A tyrosine in a loop rich in acidic residues marks this site on a helix-turn-helix domain-containing protein from Bacillales. Nearby, a strand and a helix present a largely nonpolar surface. The binder is an antibody Fv. All structures and binding outcomes described here are computed predictions, not measurements.

Target sequence: MEYKMHVKEIDDYTDYPIDVLMGLTGLGKNTIEKLINEGKLTGIDKNGLTTINGKEFLEWSSSVNQTIDVEKTYYSKMKVDE

Starting design: VH: QVQLQESGPGLVAPSQSLSITCTVSGFDLRYIPINWVRQPPGKGLEWLGMIEFYDFKGYNSALKSRLSISKDNSKSQVFLKMNSLHTDDTARYYCARLLRGSMAYWGQGTTLTVSS VL: DIVLTQSPASLSASVGETVTITCRASGNIKNRLAWYQQKQGKSPQLLVYSASKLADGVPSRFSGSGSGTQYSLKINSLQPEDFGSYYCQHYDGSTATFGGGTKLEIK

Predicted complex (target, then binder):
């Protein structure tokens, strides 16, 4: 499967909540959850949120070495600013 | 294209408060960390603090009691507030975008002079 | 808290020379180090990130190296535009710190 996503703004130092990772990359929630369920990404609990390490994400994105079907949409109604 | 621009009062009296605004464009402020850095005349760079997603914040421990960083994502603005100003707070104040542990994009800076 | 110690504090060199500036961390920073150039009256400009990765548009005569607590910036074949101040910086995921700076002056 090919993934169409933006990775330039991913920081390998940061553990990203799923909704933040969706906003930065354009990947859909179901896609990210599928990748976690398949063991391609590791979900880590941090402050009550499932997070994904940016370095692990960048390594995975390089391994797929392709671009396809990601929702290139406005960021969803994620709450960032509270 | 990524841009950052600081604006502030220029001159402030001792014991007063500072408020500086960083206006950003070319990226989504909700998700990207913004840092504040200052530089006294003829001296080195000093990190002040940052704000990131979910309003998570970090502060320079030596200055934490006097600093407050906030943002308004809808206006693409980040705010630096500093209380109890002293003449040693005279410096050029920068905002910068953090990525990959580094700051590739900086504003031009705004000068604050603290003087009677 | 990590402390970064740069050396030398200042350095005089001629165009065409090769110089090395060092940054020592008080603890292992796992290559989480950046280098900046600052010309008089200008904002800092990123040269190197992640200890050794060259930022976009930076000439290849700049290179970063090191690991653990010891890091270096090397400038080969100095050009007139390379004179200015240089800073190292560490970011631990929550806070950042800068080294004290190195002033590189024309001899």
């Amino acid at each position: 499967m090919e993934y169409k996503m933006h990775v330039k703004e991913i920081d390998d130092y940061t553990d990203y909540p799923i909704d933040v990772l969706m906003g930065l990359t354009g990947l859909g929630k179901n896609t990210i959850e599928k990748l976690i369920n398949e063991g391609k990404l590791t979900g880590i609990d941090k402050n009550g949120l499932t997070t994904i390490n940016g370095k692990e994400f960048l390594e995975w994105s390089s391994s797929v070495n392709q671009t396809i079907d990601v929702e290139k949409t406005y960021y969803s109604k994620m709450k960032v600013d509270e | 294209q990524v841009q950052l621009q600081e604006s502030g009062p220029g001159l402030v009296a001792p014991s007063q408060s500072l408020s500086i605004t960083c206006t950003v464009s070319g990226f989504d402020l909700r998700y990207i960390p913004i840092n504040w850095v200052r530089q006294p005349p003829g001296k080195g760079l000093e990190w002040l603090g940052m704000i990131e997603f979910y309003d998570f914040k970090g502060y320079n421990s030596a200055l934490k009691s006097r600093l407050s960083i906030s943002k308004d994502n809808s206006k693409s603005q980040v705010f630096l507030k500093m209380n109890s100003l002293h003449t040693d707070d005279t410096a050029r104040y920068y905002c910068a975008r953090l990525l990959r542990g580094s700051m590739a994009y900086w504003g031009q800076g705004t000068t604050l002079t603290v003087s009677s | 808290d990590i402390v970064l110690t740069q050396s030398p504090a200042s350095l005089s060199a001629s165009v065409g020379e090769t110089v090395t500036i060092t940054c020592r961390a008080s603890g292992n920073i796992k290559n989480r180090l950046a280098w900046y150039q600052q010309k008089q009256g200008k904002s800092p400009q990123l040269l190197v990130y992640s200890a050794s990765k060259l930022a976009d548009g930076v000439p290849s005569r700049f290179s970063g190296s090191g690991s653990g607590t010891q890091y270096s910036l090397k400038i080969n074949s100095l050009q007139p535009e390379d004179f200015g101040s240089y800073y190292c910086q560490h970011y631990d995921g929550s806070t950042a710190t800068f080294g004290g700076g190195t002033k590189l002056e024309i001899k």

Numbering is sequential along each chain. Antibody residues are labelled heavy or light, and all other residues belong to the target. At the start, the light chain contacts the loop tyrosine, Tyr13, while the heavy chain spans the surface from Glu9 to the helix bearing Val20, Gly23 and Leu24.

## Design 1: heavy I32P

Heavy I32P makes the modelled interaction weaker than in the starting design. Heavy Ile32, in CDR-H1, rests against Glu9, but the proline variant cannot be placed reliably on the target. Proline restricts the backbone and lacks an amide hydrogen, so it may distort the loop.

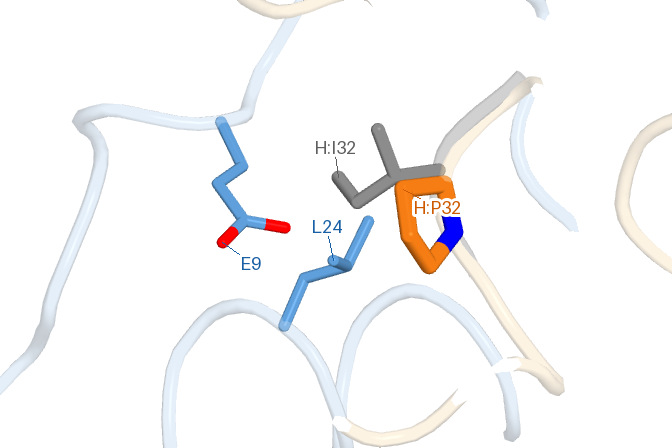
Heavy I32P near Glu9 and Leu24, with the old side chain in gray, the new one in orange and target residues in blue. The close-ups each come from a single predicted structure, whose polar contacts are dashed; the text counts only contacts that most of the models share.

## Design 2: heavy R100K

With heavy R100K, the modelled interaction becomes much weaker. Heavy Arg100 in CDR-H3 only grazes Val7, Lys8, Ile10, Asp11 and Tyr13, and the lysine variant has no dependable binding position. Those faint contacts do not explain so large a loss, though retaining the positive charge is evidently not enough.

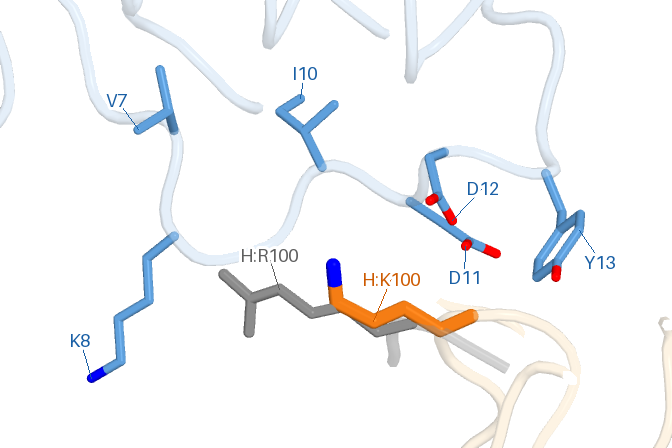
Heavy R100K beside the target stretch from Val7 to Tyr13.

## Design 3: heavy Y31L

Heavy Y31L strengthens the modelled interaction and is carried forward. Heavy Tyr31 in CDR-H1 lies against Val20, Gly23, Leu24 and Met78. Leucine gives up Met78 but keeps the helix contacts, and the antibody shifts, with heavy Arg100 now meeting Lys8. A compact aliphatic side chain probably sits better on this nonpolar patch than a ring does.

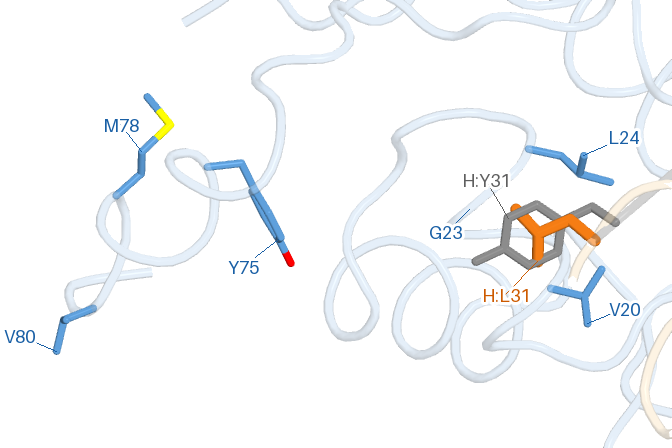
Heavy Y31L with Val20, Gly23, Leu24 and Met78.

## Design 4: light Y91E

The modelled interaction is far weaker after light Y91E. Light Tyr91 in CDR-L3 presses against Tyr13, whereas the glutamate variant yields no trustworthy arrangement of the complex. Losing the aromatic partner and adding negative charge near an acidic loop could both contribute.

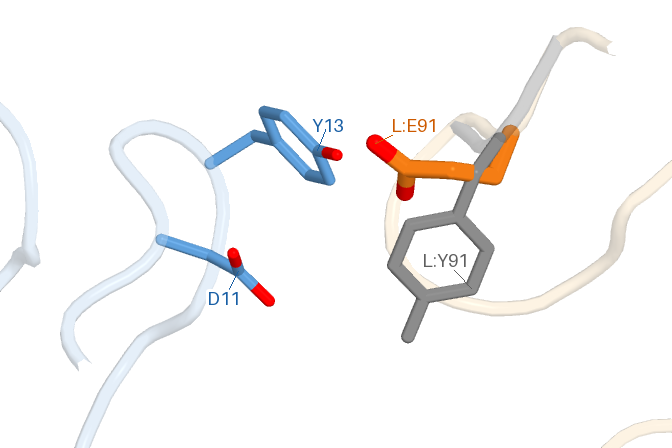
Light Y91E near Asp11 and Tyr13.

## Design 5: heavy L31F

Heavy L31F gives a weaker modelled interaction than the best design so far. Phenylalanine reaches the same Val20, Gly23 and Leu24 as leucine, but heavy Arg100 loses its contact with Lys8. Both rings tried here fall short of leucine, which suggests that shape matters as well as hydrophobicity.

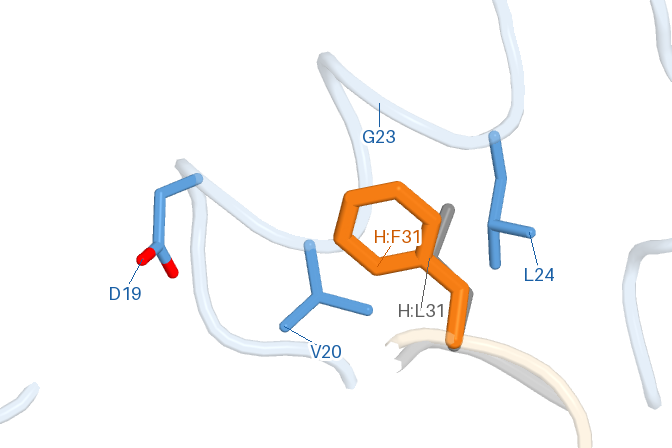
Heavy L31F against Asp19, Val20, Gly23 and Leu24.

## Design 6: heavy L99Y

Heavy L99Y leaves the modelled interaction about the same, and the swap is not kept. At this CDR-H3 position, tyrosine leans on Glu9 just as leucine does. The larger side chain finds no new partner, and the backbone hydrogen bond from heavy Gly101 to Asp11 disappears.

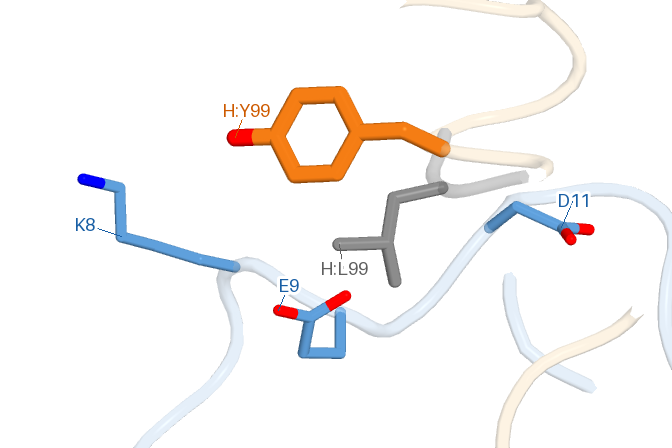
Heavy L99Y near Lys8, Glu9 and Asp11.

## Design 7: heavy P33K

The modelled interaction gets stronger with heavy P33K, which joins heavy Y31L in the best design so far. Heavy Pro33 in CDR-H1 makes no lasting contact. Lysine forms a salt bridge with Asp11 and both touches and hydrogen-bonds to Thr14, so its long, positive side chain appears to suit the acidic loop.

The antibody also moves, which may contribute. Heavy Phe27 gains Leu24 and heavy Phe56 gains Lys46, while heavy Tyr54 leaves Val20 and the heavy Gly101 bond to Asp11 is lost.

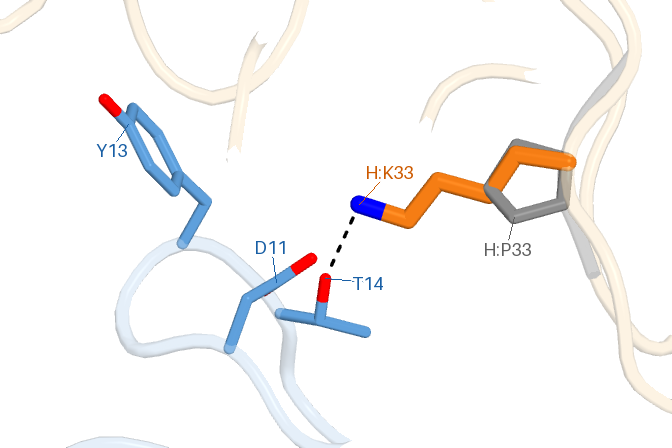
Heavy P33K with Asp11, Tyr13 and Thr14.

## Design 8: heavy F56W

Heavy F56W makes the modelled interaction stronger and is retained. Heavy Phe56 in CDR-H2 covers Lys46, Asn47 and Leu49. Tryptophan keeps these contacts and extends to Pro17, probably because its broader ring system can span the gap between these parts of the target.

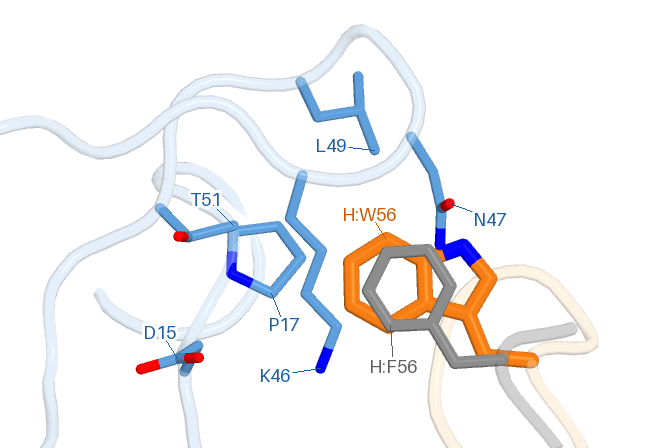
Heavy F56W among Pro17, Lys46, Asn47 and Leu49.

## Design 9: heavy F53Y

Heavy F53Y sharply weakens the modelled interaction. Heavy Phe53 in CDR-H2 nestles among Thr14, Tyr16, Pro17 and Val20, of which tyrosine keeps only Tyr16 and Val20. The added hydroxyl may be hard to accommodate in this largely nonpolar spot.

Elsewhere, heavy Phe27 loses Glu9, heavy Leu31 loses Leu24, and the heavy Arg100 backbone bond to Asp11 breaks. Salt bridges from heavy Lys33 to Asp11 and from light Arg32 to Asp12 do not compensate, nor does a heavy Gly101 backbone bond to Tyr13.

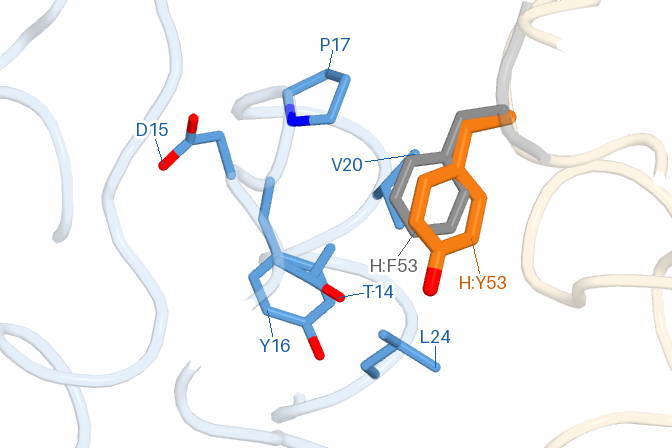
Heavy F53Y beside Thr14, Tyr16, Pro17 and Val20.

## Design 10: heavy Y54R

After heavy Y54R, the modelled interaction is much weaker. Heavy Tyr54 in CDR-H2 lies against Pro17, Asp19 and Leu49 and hydrogen-bonds to Asp19. Arginine forms a salt bridge with Asp19 and keeps Leu49, but loses Pro17. Heavy Phe27 also parts from Glu9, heavy Trp56 from Leu49, and the heavy Arg100 backbone from Asp11. The charge pair seems a poor substitute for a ring that combines packing with a hydrogen bond.

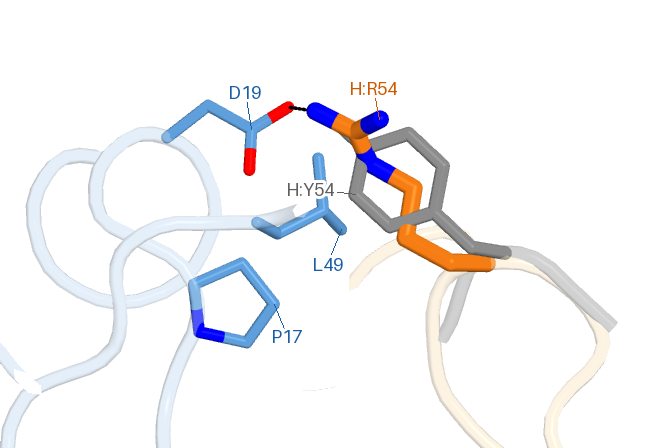
Heavy Y54R with Pro17, Asp19 and Leu49.

## Design 11: heavy F53M

Heavy F53M weakens the modelled interaction. Methionine retains Val20 but gives up the contacts that phenylalanine makes with Thr14, Tyr16 and Pro17. Together with the tyrosine result, this points to a need for a flat ring without a polar tip.

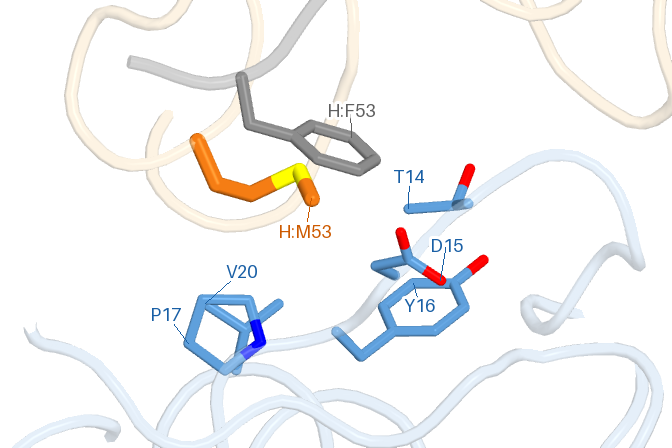
Heavy F53M near Thr14, Tyr16, Pro17 and Val20.

## Design 12: heavy W56S

A weaker modelled interaction follows heavy W56S. Where tryptophan covers Pro17, Lys46, Asn47 and Leu49, serine makes no persistent contact. It is probably too short to reach this surface.

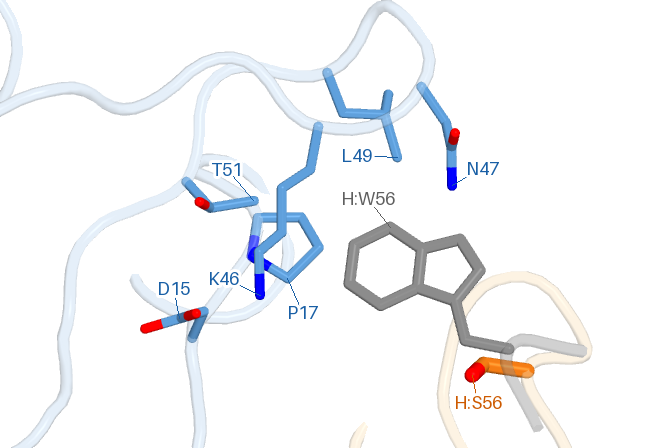
Heavy W56S facing Pro17, Lys46, Asn47 and Leu49.

## Design 13: heavy L31K

With heavy L31K, the modelled interaction weakens greatly. Lysine only brushes Val20, Gly23 and Leu24, where leucine sits firmly, and heavy Tyr54 no longer rests against Asp19. A flexible, charged side chain is likely a poor match for this nonpolar helix face.

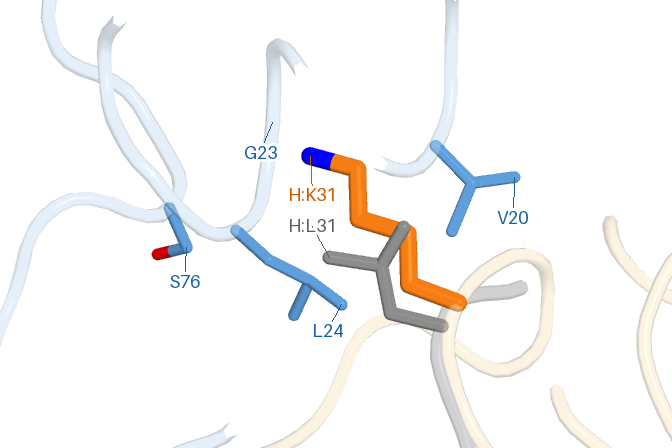
Heavy L31K near Val20, Gly23, Leu24 and Ser76.

## Design 14: light R32W

The modelled interaction is essentially unchanged by light R32W, so arginine stays. Both side chains lie against Tyr13 from CDR-L1. Each has a flat group able to meet a ring, which may explain why the charge seems dispensable here.

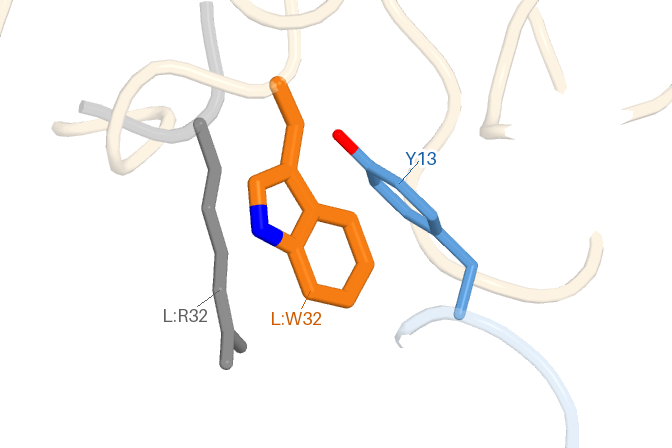
Light R32W next to Tyr13.

## Design 15: heavy R30L

Heavy R30L leaves the modelled interaction weaker. Arginine and leucine alike make only glancing contact with Val20 from CDR-H1, so the contacts do not account for the difference. Removing a positive charge near an acidic target is one possible cause.

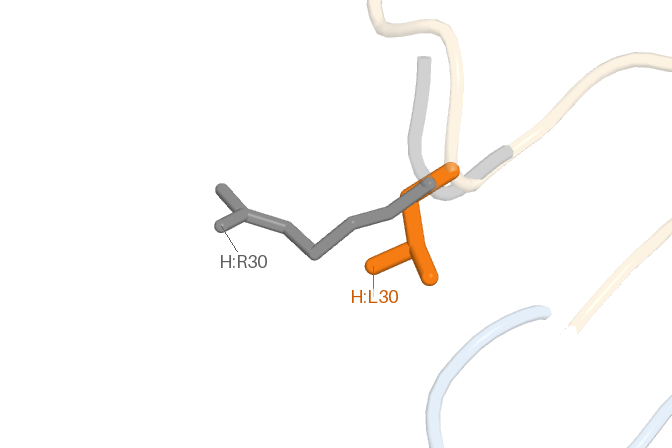
Heavy R30L, with no target residue close enough to be drawn.

## Design 16: heavy L99F

Heavy L99F yields a stronger modelled interaction and enters the best design so far. Leucine contacts only Glu9, whereas phenylalanine lies along Glu9, Ile10 and Asp11. This wider coverage seems to outweigh the loss of heavy Tyr54 packing against Asp19 and of a hydrogen bond from heavy Arg100 to the Lys8 backbone. Tyrosine brought no gain here, perhaps because of its hydroxyl, although it was tried before the swaps at heavy positions 33 and 56.

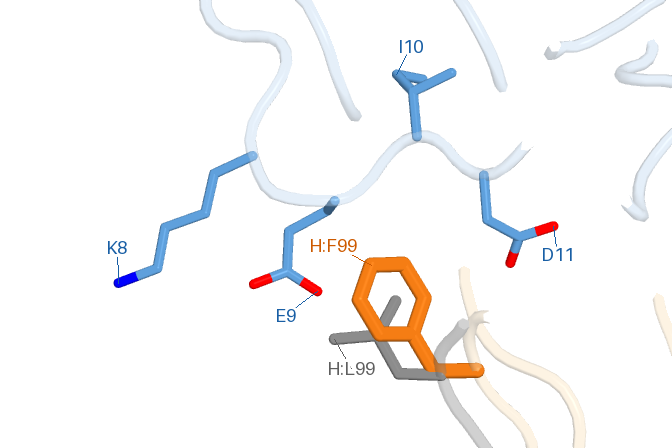
Heavy L99F alongside Lys8, Glu9, Ile10 and Asp11.

## Design 17: heavy G101P

The modelled interaction gets weaker with heavy G101P. Heavy Gly101 in CDR-H3 scarcely reaches Tyr13. Proline contacts Asp11, and the heavy Tyr54 contact with Asp19 and the heavy Arg100 bond to Lys8 return. However, heavy Phe99 loses Ile10 and Asp11, and the heavy Arg100 backbone releases Asp11. Glycine's flexibility may be what lets these neighbours settle on the target loop.

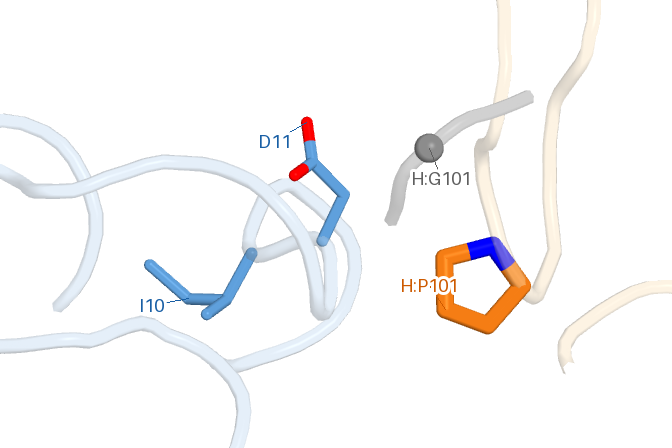
Heavy G101P near Ile10 and Asp11.

## Design 18: heavy W56F

Heavy W56F, a return to the original residue, makes the modelled interaction weaker. Phenylalanine loses Pro17 and only skims Lys46, Asn47 and Leu49, although heavy Tyr54 again rests against Asp19. This supports the inference that the larger ring system fits this surface better.

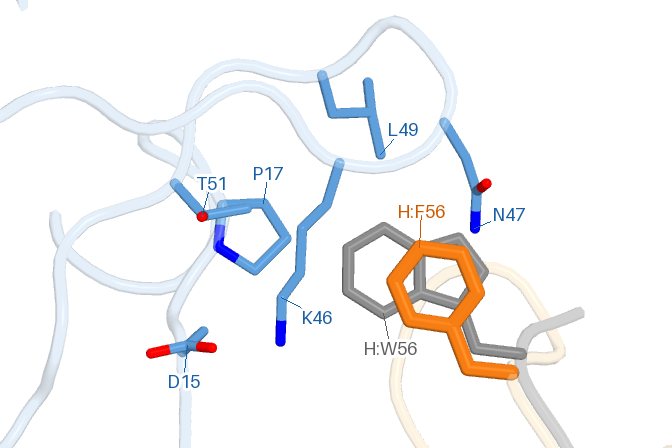
Heavy W56F with Pro17, Lys46, Asn47 and Leu49.

## The best design overall

Design 16, carrying heavy Y31L+P33K+F56W+L99F, is the best overall. Its modelled interaction is far stronger than that of the starting design, and its interface is predicted with confidence.

Final design: VH: QVQLQESGPGLVAPSQSLSITCTVSGFDLRLIKINWVRQPPGKGLEWLGMIEFYDWKGYNSALKSRLSISKDNSKSQVFLKMNSLHTDDTARYYCARLFRGSMAYWGQGTTLTVSS VL: DIVLTQSPASLSASVGETVTITCRASGNIKNRLAWYQQKQGKSPQLLVYSASKLADGVPSRFSGSGSGTQYSLKINSLQPEDFGSYYCQHYDGSTATFGGGTKLEIK

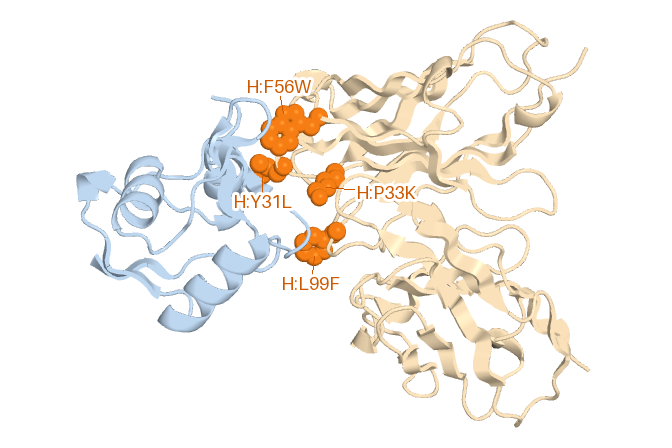
The final complex, with the target in pale blue, the binder in pale orange and the side chains that differ from the start as orange spheres.

## What the target wants from a binder

On the helix and strands, the predictions favor closely fitted, mostly nonpolar side chains. Leucine at heavy 31 covers Val20, Gly23 and Leu24, and phenylalanine at heavy 53 sits among Thr14, Tyr16, Pro17 and Val20. Tyrosine at heavy 54 packs against Pro17 and Leu49 while hydrogen-bonding to Asp19, and tryptophan at heavy 56 reaches from Pro17 to Lys46, Asn47 and Leu49.

Along the acidic loop, they favor rings and basic residues. Phenylalanine at heavy 99 covers Glu9 to Asp11, and the backbone of heavy Arg100 bonds to Asp11. Lysine at heavy 33 hydrogen-bonds to Thr14, though its salt bridge is absent from the final model. Tyr13 is met by tyrosine at light 91 and by arginine, or equally tryptophan, at light 32. Heavy Arg97 pairs with Glu9 and heavy Phe27 touches Glu9 and Leu24, but neither position is varied.

The predictions disfavor a ring or lysine at heavy 31, a hydroxyl or flexible chain at heavy 53, arginine at heavy 54, smaller residues at heavy 56 and glutamate at light 91. They also argue against proline at heavy 32 or 101, and for keeping the arginines at heavy 30 and 100.